The starting design was a 68-residue minibinder set against a fungal aspartate-semialdehyde dehydrogenase.

Target sequence: MAPQAPINVGILGATGTVGQRFILLLSTHPFFKIHALGASSRSAGHPYVKAVKWKQASPIPETVREMIVQECKPEGAFKDCGVVFSGLDADVAGDIGMVVSDRIIP

Starting binder sequence: PVEDIEAPKEDLDDAILEAIDRALSEGDPRTIIRLYEEPDEEDPDERYLYLEIIFFGSGNRIRIRFVN

Folding the sequences together gives this model.
Amino acid sequence: MAPQAPINVGILGATGTVGQRFILLLSTHPFFKIHALGASSRSAGHPYVKAVKWKQASPIPETVREMIVQECKPEGAFKDCGVVFSGLDADVAGDIGMVVSDRIIP
Amino acid sequence: PVEDIEAPKEDLDDAILEAIDRALSEGDPRTIIRLYEEPDEEDPDERYLYLEIIFFGSGNRIRIRFVN
């Protein structure tokens, strides 16, 4: 049986409490791969473990610890994501959602 | 169309997992899943947690309000 390729997932607001929750739930899901972590410009360029104040009872999943956080932009790894999870405030998430949806259906 | 649904907070993880399964079965990978708090329109001292699923292919949205 050949495994299906996992769907690439992007997390907006990855250092916030909601983002941390998404990461925990997604890290155990067999069909998703956390591919992009988005946060503020102050966090961008740093490994996730260094950028986050982790608040969850479970430890940081190993798969994301050393991932380099990027800005919440439609560039880089976010272009390869099929599903986006957003823990940003409602007014900010609207703009970021449009950025991810800029991918044109052929 | 848009659907507002209420659910207990205990179901949050199950609701997120169901949203994930829904995105997989739709066959359209352009799905946005949002989790956010927002104040109630009538009582600004009341804040509710929302899970919203936006399916860009169909334009449908589902929003779940979590209550205690």
């Amino acid at each position: 049986m050949a495994p299906q390729a996992p769907i690439n997932v992007g997390i907006l607001g990855a250092t916030g409490t909601v983002g941390q929750r998404f990461i925990l739930l997604l890290s155990t899901h067999p069909f998703f791969k956390i591919h992009a972590l988005g946060a503020s410009s102050r966090s961008a360029g740093h490994p996730y473990v260094k950028a986050v104040k982790w608040k969850q009872a479970s430890p940081i999943p190993e798969t994301v610890r050393e991932m380099i956080v990027q800005e919440c932009k439609p560039e880089g790894a976010f272009k390869d994501c099929g599903v986006v999870f957003s823990g940003l405030d409602a007014d900010v998430a609207g703009d970021i959602g449009m950025v991810v949806s800029d991918r044109i259906i052929p | 169309p848009v659907e507002d649904i209420e659910a207990p907070k205990e179901d949050l993880d199950d609701a997120i997992l169901e949203a994930i399964d829904r995105a997989l079965s739709e066959g359209d990978p352009r799905t946005i899943i949002r989790l956010y708090e927002e104040p109630d329109e009538e009582d600004p001292d009341e804040r509710y947690l929302y899970l919203e699923i936006i399916f860009f292919g169909s334009g449908n949205r589902i929003r779940i309000r979590f209550v205690n």

All structures and binding effects described here were computed, and only experiments could confirm them.

The binder sat on the target through a helix and a strand. On the helix, Asp13 formed a salt bridge with target Arg21, while Ile16, Ile20 and Leu24 covered a largely nonpolar patch including target Phe22, Leu25, Phe31, Phe32 and Phe85. The binder's second strand extended the target's sheet, with Thr31, Ile33 and Leu35 making backbone hydrogen bonds to target Val84 and Ser86. From the binder's loops, Arg30 touched target Ile105 and Phe56 touched target Ser101.

The first variant combined D13F in the helix with R34V in the second strand, and it came out behind in the prediction. Asp13 had paired with target Arg21 and rested on Leu25, whereas binder Arg34 had only grazed the target. The variant could not be docked reliably, so its new contacts were unknown. Losing the salt bridge may have mattered, but the two replacements could not be separated. The starting design remained the running best.

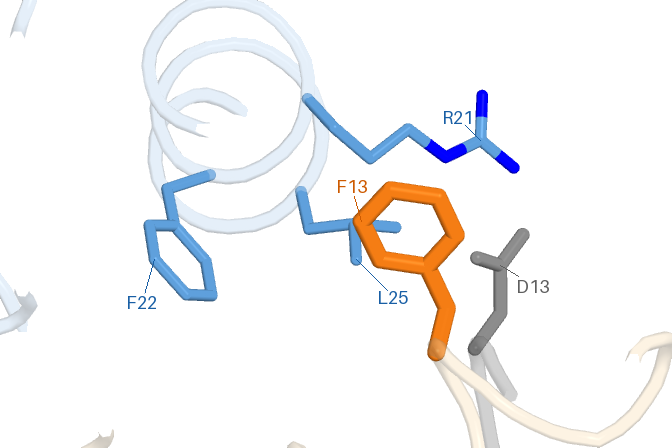
D13F, with the variant laid onto the earlier pose near target Arg21, Phe22 and Leu25; the old side chain is gray, the new one orange and the target's residues blue. Only one of the repeated predictions is pictured each time, with dashes for its possible hydrogen bonds; the description keeps to bonds found in a majority of the models.

With the loop replacement F56K, predicted affinity rose sharply. Phe56 had merely leaned on target Ser101. Lys56 formed a salt bridge with target Asp102, donated a hydrogen bond to the backbone of Ile105 and lay against that residue. A flexible, positively charged side chain probably suited this acidic, polar spot better than a ring did. Binder Arg30 also gained a hydrogen bond to the backbone of target Pro106. This variant became the running best.

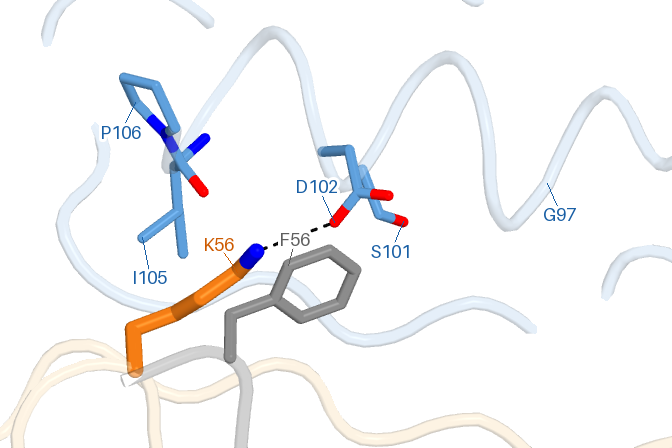
F56K with target Ser101, Asp102, Ile105 and Pro106.

I20M, in the helix, was predicted to be beneficial. Ile20 had nestled among target Leu26, His29, Phe32 and Phe85, and methionine kept all of these while also reaching Leu25. Its longer, unbranched chain plausibly filled the hollow more completely. Met20 was carried forward alongside Lys56.

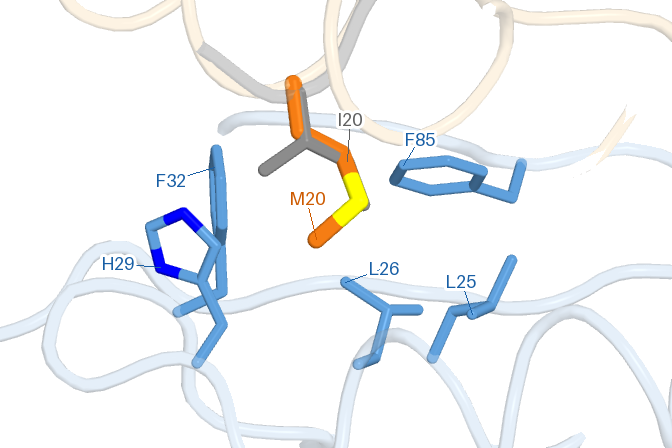
I20M among target Leu25, Leu26, His29, Phe32 and Phe85.

A variant pairing I33F in the second strand with K56S was expected to be a much weaker binder, and was dropped. Phe33 kept the backbone bonds to target Val84 and Ser86 and the contact with Phe85, and added Val83. Ser56 made no lasting contact, giving up the salt bridge to target Asp102, and binder Arg30 lost its bond to target Pro106. Given the earlier effect of lysine, its removal was a likely cause, though the bulkier Phe33 may have contributed.

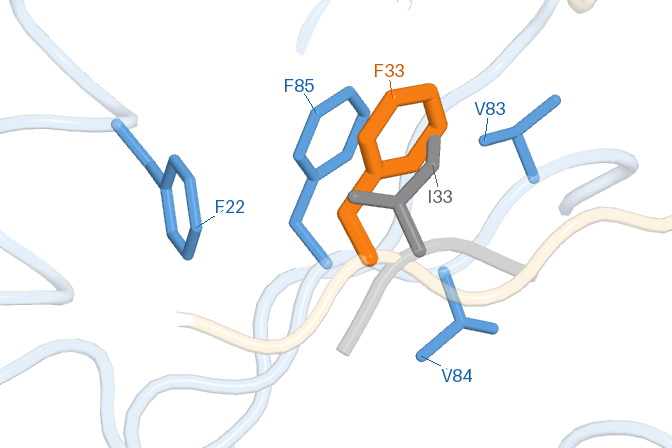
I33F beside target Phe22, Val83, Val84 and Phe85.

Predicted affinity fell with R30K, in the loop before the second strand. Arg30 had lain against target Ile105 and hydrogen-bonded to the backbone of Pro106. Lysine touched both but bonded to the backbone of Ile105 instead, and a salt bridge that had by now formed between binder Arg34 and target Asp95 disappeared. Charge alone seemed insufficient here, perhaps because arginine's reach and broad hydrogen-bonding tip fitted better. Arg30 was retained.

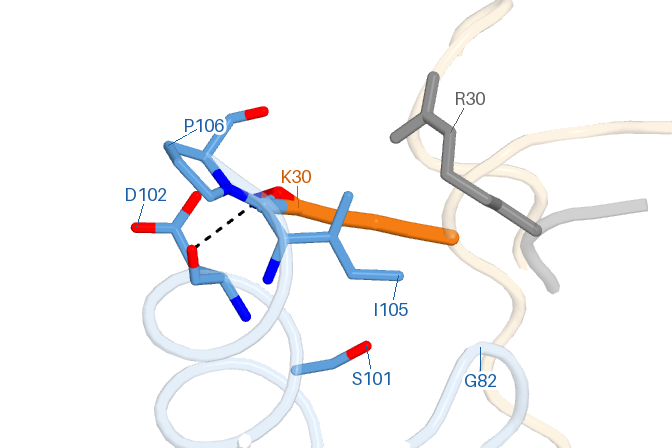
R30K near target Asp102, Ile105 and Pro106.

The helix replacement I16T came out behind the running best in the prediction and was set aside. Threonine touched target Phe22 and Leu25 just as isoleucine had. It was smaller, however, and brought a hydroxyl to a greasy surface, so it probably buried less nonpolar area while offering a polar group that found no partner.

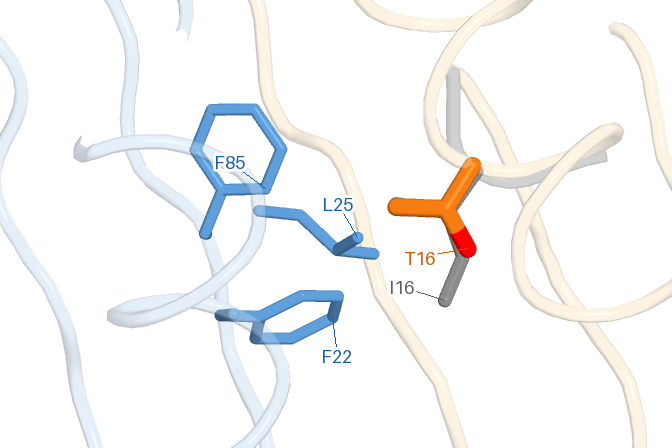
I16T against target Phe22, Leu25 and Phe85.

Together, M20Y and R30L were predicted to be strongly deleterious. Tyr20 kept methionine's neighbors and added a hydrogen bond to the backbone of target Phe22. Leu30 touched target Gly82, Ile104 and Ile105 but could not replace arginine's bond to Pro106. Binder Arg34 also parted from target Asp95, and binder Tyr36 from target Ala90. A rigid ring in the hollow, the loss of arginine, or both could have been responsible. Neither replacement was kept.

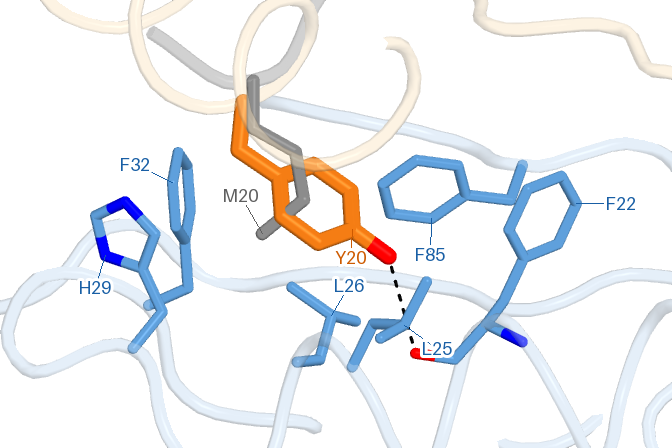
M20Y among target Phe22, Leu25, Leu26, His29, Phe32 and Phe85.

I32E, in the second strand, lowered predicted affinity steeply and was discarded. Ile32 had rested on target Ser101 and Ile105. Glutamate hydrogen-bonded to Ser101 but let go of Ile105, while binder Ile54 lost target Met98 and the bridge from binder Arg34 to target Asp95 broke. Placing a negative charge among nonpolar groups, close to target Asp102, probably cost more than the hydrogen bond returned.

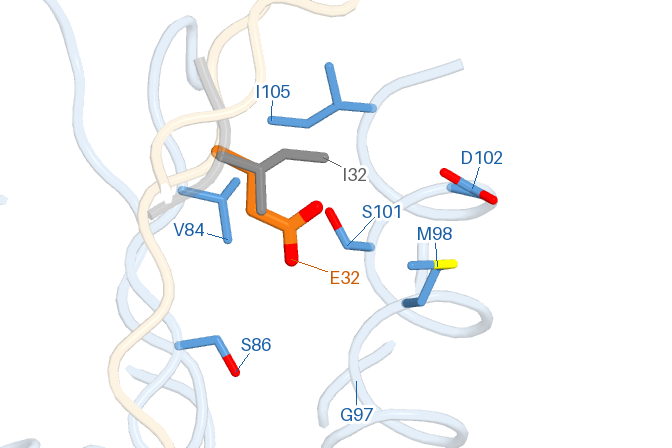
I32E near target Val84, Met98, Ser101, Asp102 and Ile105.

The variant carrying D4R and I5R, both in the first strand, was expected to be a stronger binder. Neither position held a contact with the target before or after, so the contacts did not explain the gain. The added positive charge might have eased long-range repulsion between an acidic binder and the target's aspartates, or the binder's own fold might have been affected. Both arginines entered the running best, with their separate contributions unknown.

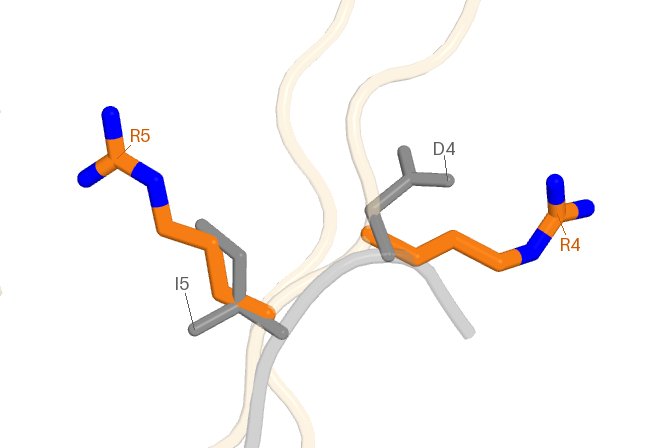
D4R and I5R, with no target residue close enough to be drawn.

For D13W, the prediction showed a large fall in affinity. Tryptophan spread over target Arg21, Phe22 and Leu25 but gave up aspartate's salt bridge to Arg21. Along the binder's strand, Arg34, Leu35 and Tyr36 lost their respective contacts with target Asp95, Phe22 and Ala90. This suggested, in line with the earlier variant containing Phe13, that a small acid served better here than a large aromatic ring. Asp13 stayed.

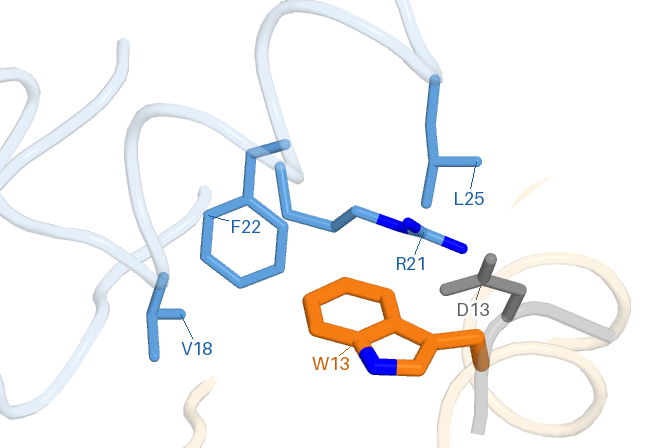
D13W beside target Val18, Arg21, Phe22 and Leu25.

E6Q was predicted to be neutral and was not adopted. This first-strand position stayed clear of the target as either glutamate or glutamine. Removing a negative charge here was thus not enough to help, which cautioned against explaining the effect of the neighboring arginines by net charge alone.

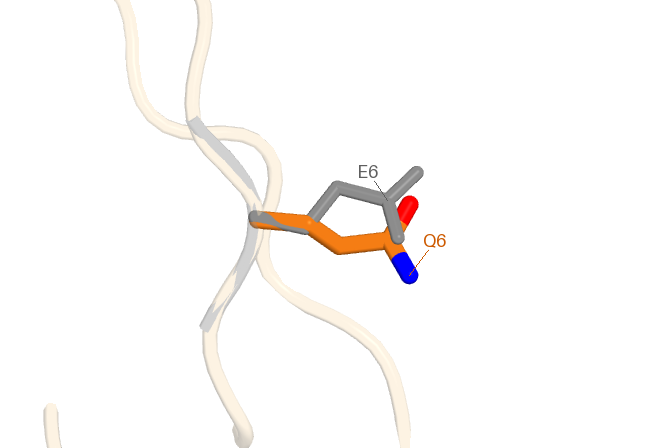
E6Q, with no target residue within drawing distance.

Predicted affinity barely moved with I32L. Leucine preserved isoleucine's contacts with target Ser101 and Ile105 and added Val84 and Met98, although binder Arg47 lost a salt bridge to target Asp91. Set beside the glutamate variant, this suggested that nonpolar character mattered more here than exact branching. The running best kept Ile32.

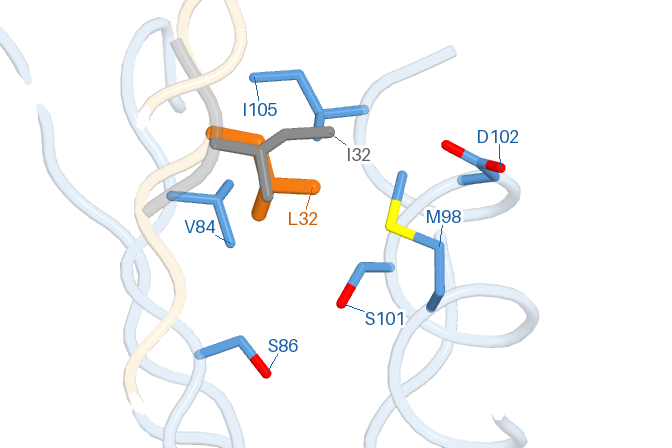
I32L with target Val84, Met98, Ser101 and Ile105.

The helix replacement L24I came out level in the prediction, so Leu24 remained. Both side chains lay against target Phe31 and Phe32, with leucine also touching Pro3 and isoleucine touching Ile7 instead. One nonpolar contact was apparently traded for another of similar worth.

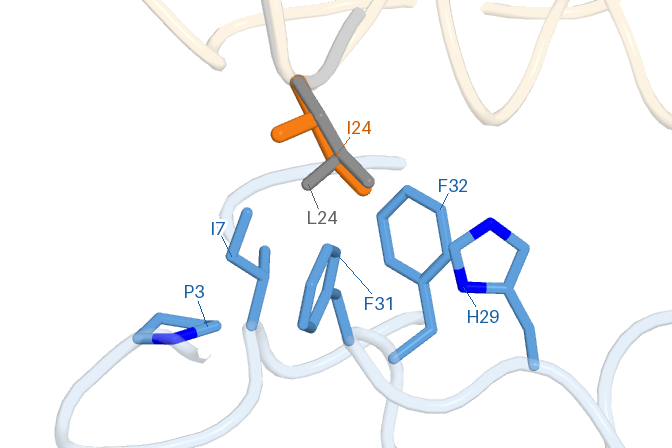
L24I near target Pro3, Ile7, Phe31 and Phe32.

Combining I16T with I32L gave a variant expected to bind far more weakly, and it was not kept. Thr16 still touched target Phe22 and Leu25, and Leu32 added target Asp102 to Ser101 and Ile105. However, binder Met20 slipped off target Leu25, and the salt bridges from binder Arg34 and Arg47 to target Asp95 and Asp91 were lost. The single replacements pointed to threonine as the likelier liability, but the larger drop suggested that the two might compound each other.

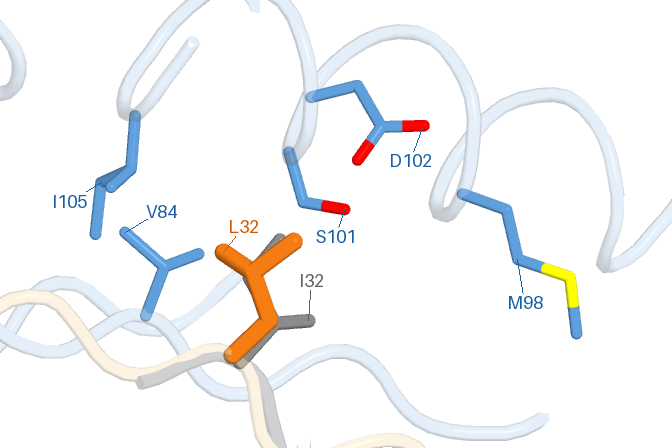
I32L with target Val84, Met98, Ser101, Asp102 and Ile105.

L12I left predicted affinity essentially unchanged and was not carried forward. Although position 12 belonged to the binding helix, neither side chain held a contact with the target, and exchanging such similar residues probably altered little.

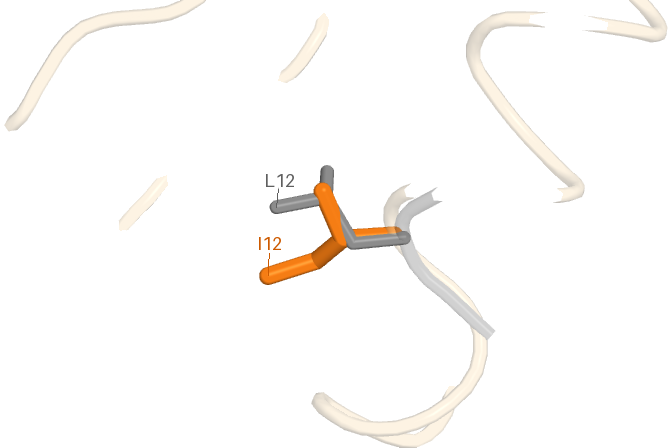
L12I, with no target residue near enough to be shown.

A variant with I16T and T31V was predicted to be a weaker binder, leaving the running best in place. Thr16 again retained target Phe22 and Leu25. In the second strand, Val31 kept threonine's backbone bond to target Val84 and added one to Gly82, a bond also seen in several variants without this replacement. The outcome resembled that of I16T alone, so there was no clear sign that valine helped or hurt.

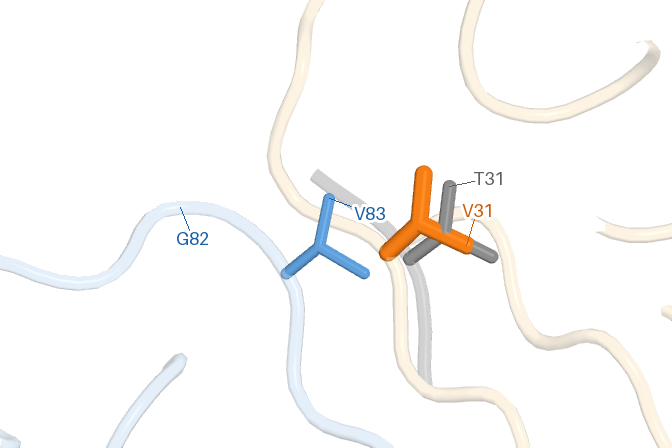
T31V next to target Gly82 and Val83.

I33V made no appreciable difference in the prediction, and Ile33 was retained. Valine preserved the backbone bonds to target Val84 and Ser86 and the contact with Phe85. Both residues are beta-branched and well suited to strands, and the extra carbon of isoleucine seemed dispensable.

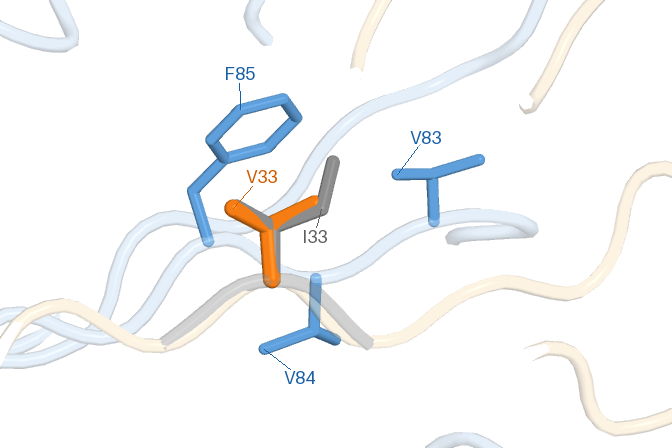
I33V beside target Val83, Val84 and Phe85.

The best design overall carried D4R, I5R, I20M and F56K. It had a confidently modelled interface and was expected to be a much stronger binder than the start.

Final binder sequence: PVERREAPKEDLDDAILEAMDRALSEGDPRTIIRLYEEPDEEDPDERYLYLEIIFKGSGNRIRIRFVN

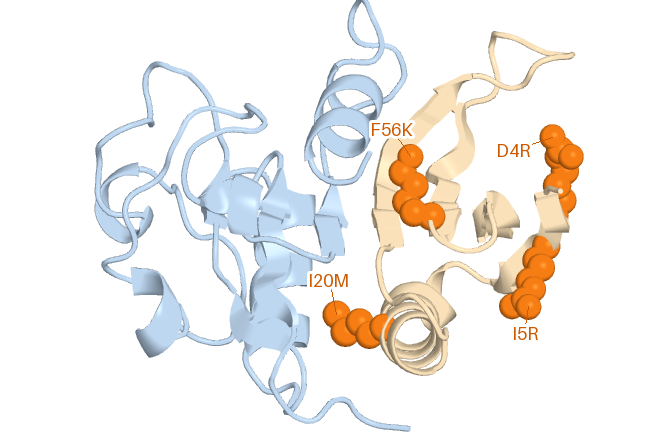
The whole final complex, with the target pale blue, the binder pale orange and the side chains that differ from the start shown as orange spheres.

For this target, the predictions favored a nonpolar helix face and a paired strand, flanked by complementary charges. On the binder's helix, they favored isoleucine at 16 against target Phe22 and Leu25, methionine at 20 in the hollow by Phe32 and Phe85, and leucine or isoleucine at 24. Binder positions 31, 33 and 35 carried the backbone pairing, with isoleucine or valine suiting 33 and isoleucine or leucine suiting 32.

Around that core, the predictions favored Lys56 facing target Asp102, the largest single gain, along with Asp13 facing target Arg21 and Arg30 reaching the backbone of target Pro106. The bridge from binder Arg34 to target Asp95 was lost in several variants predicted to be weaker, and looked worth preserving. Arginines at binder positions 4 and 5 were favored as a pair for unclear reasons. The choices to avoid were a bulky aromatic at 13, a small polar residue at 16, lysine at 30 and an acid at 32. Tyr20, Leu30, Phe33 and Ser56 appeared only in unfavorable combinations, so their individual effects remained uncertain.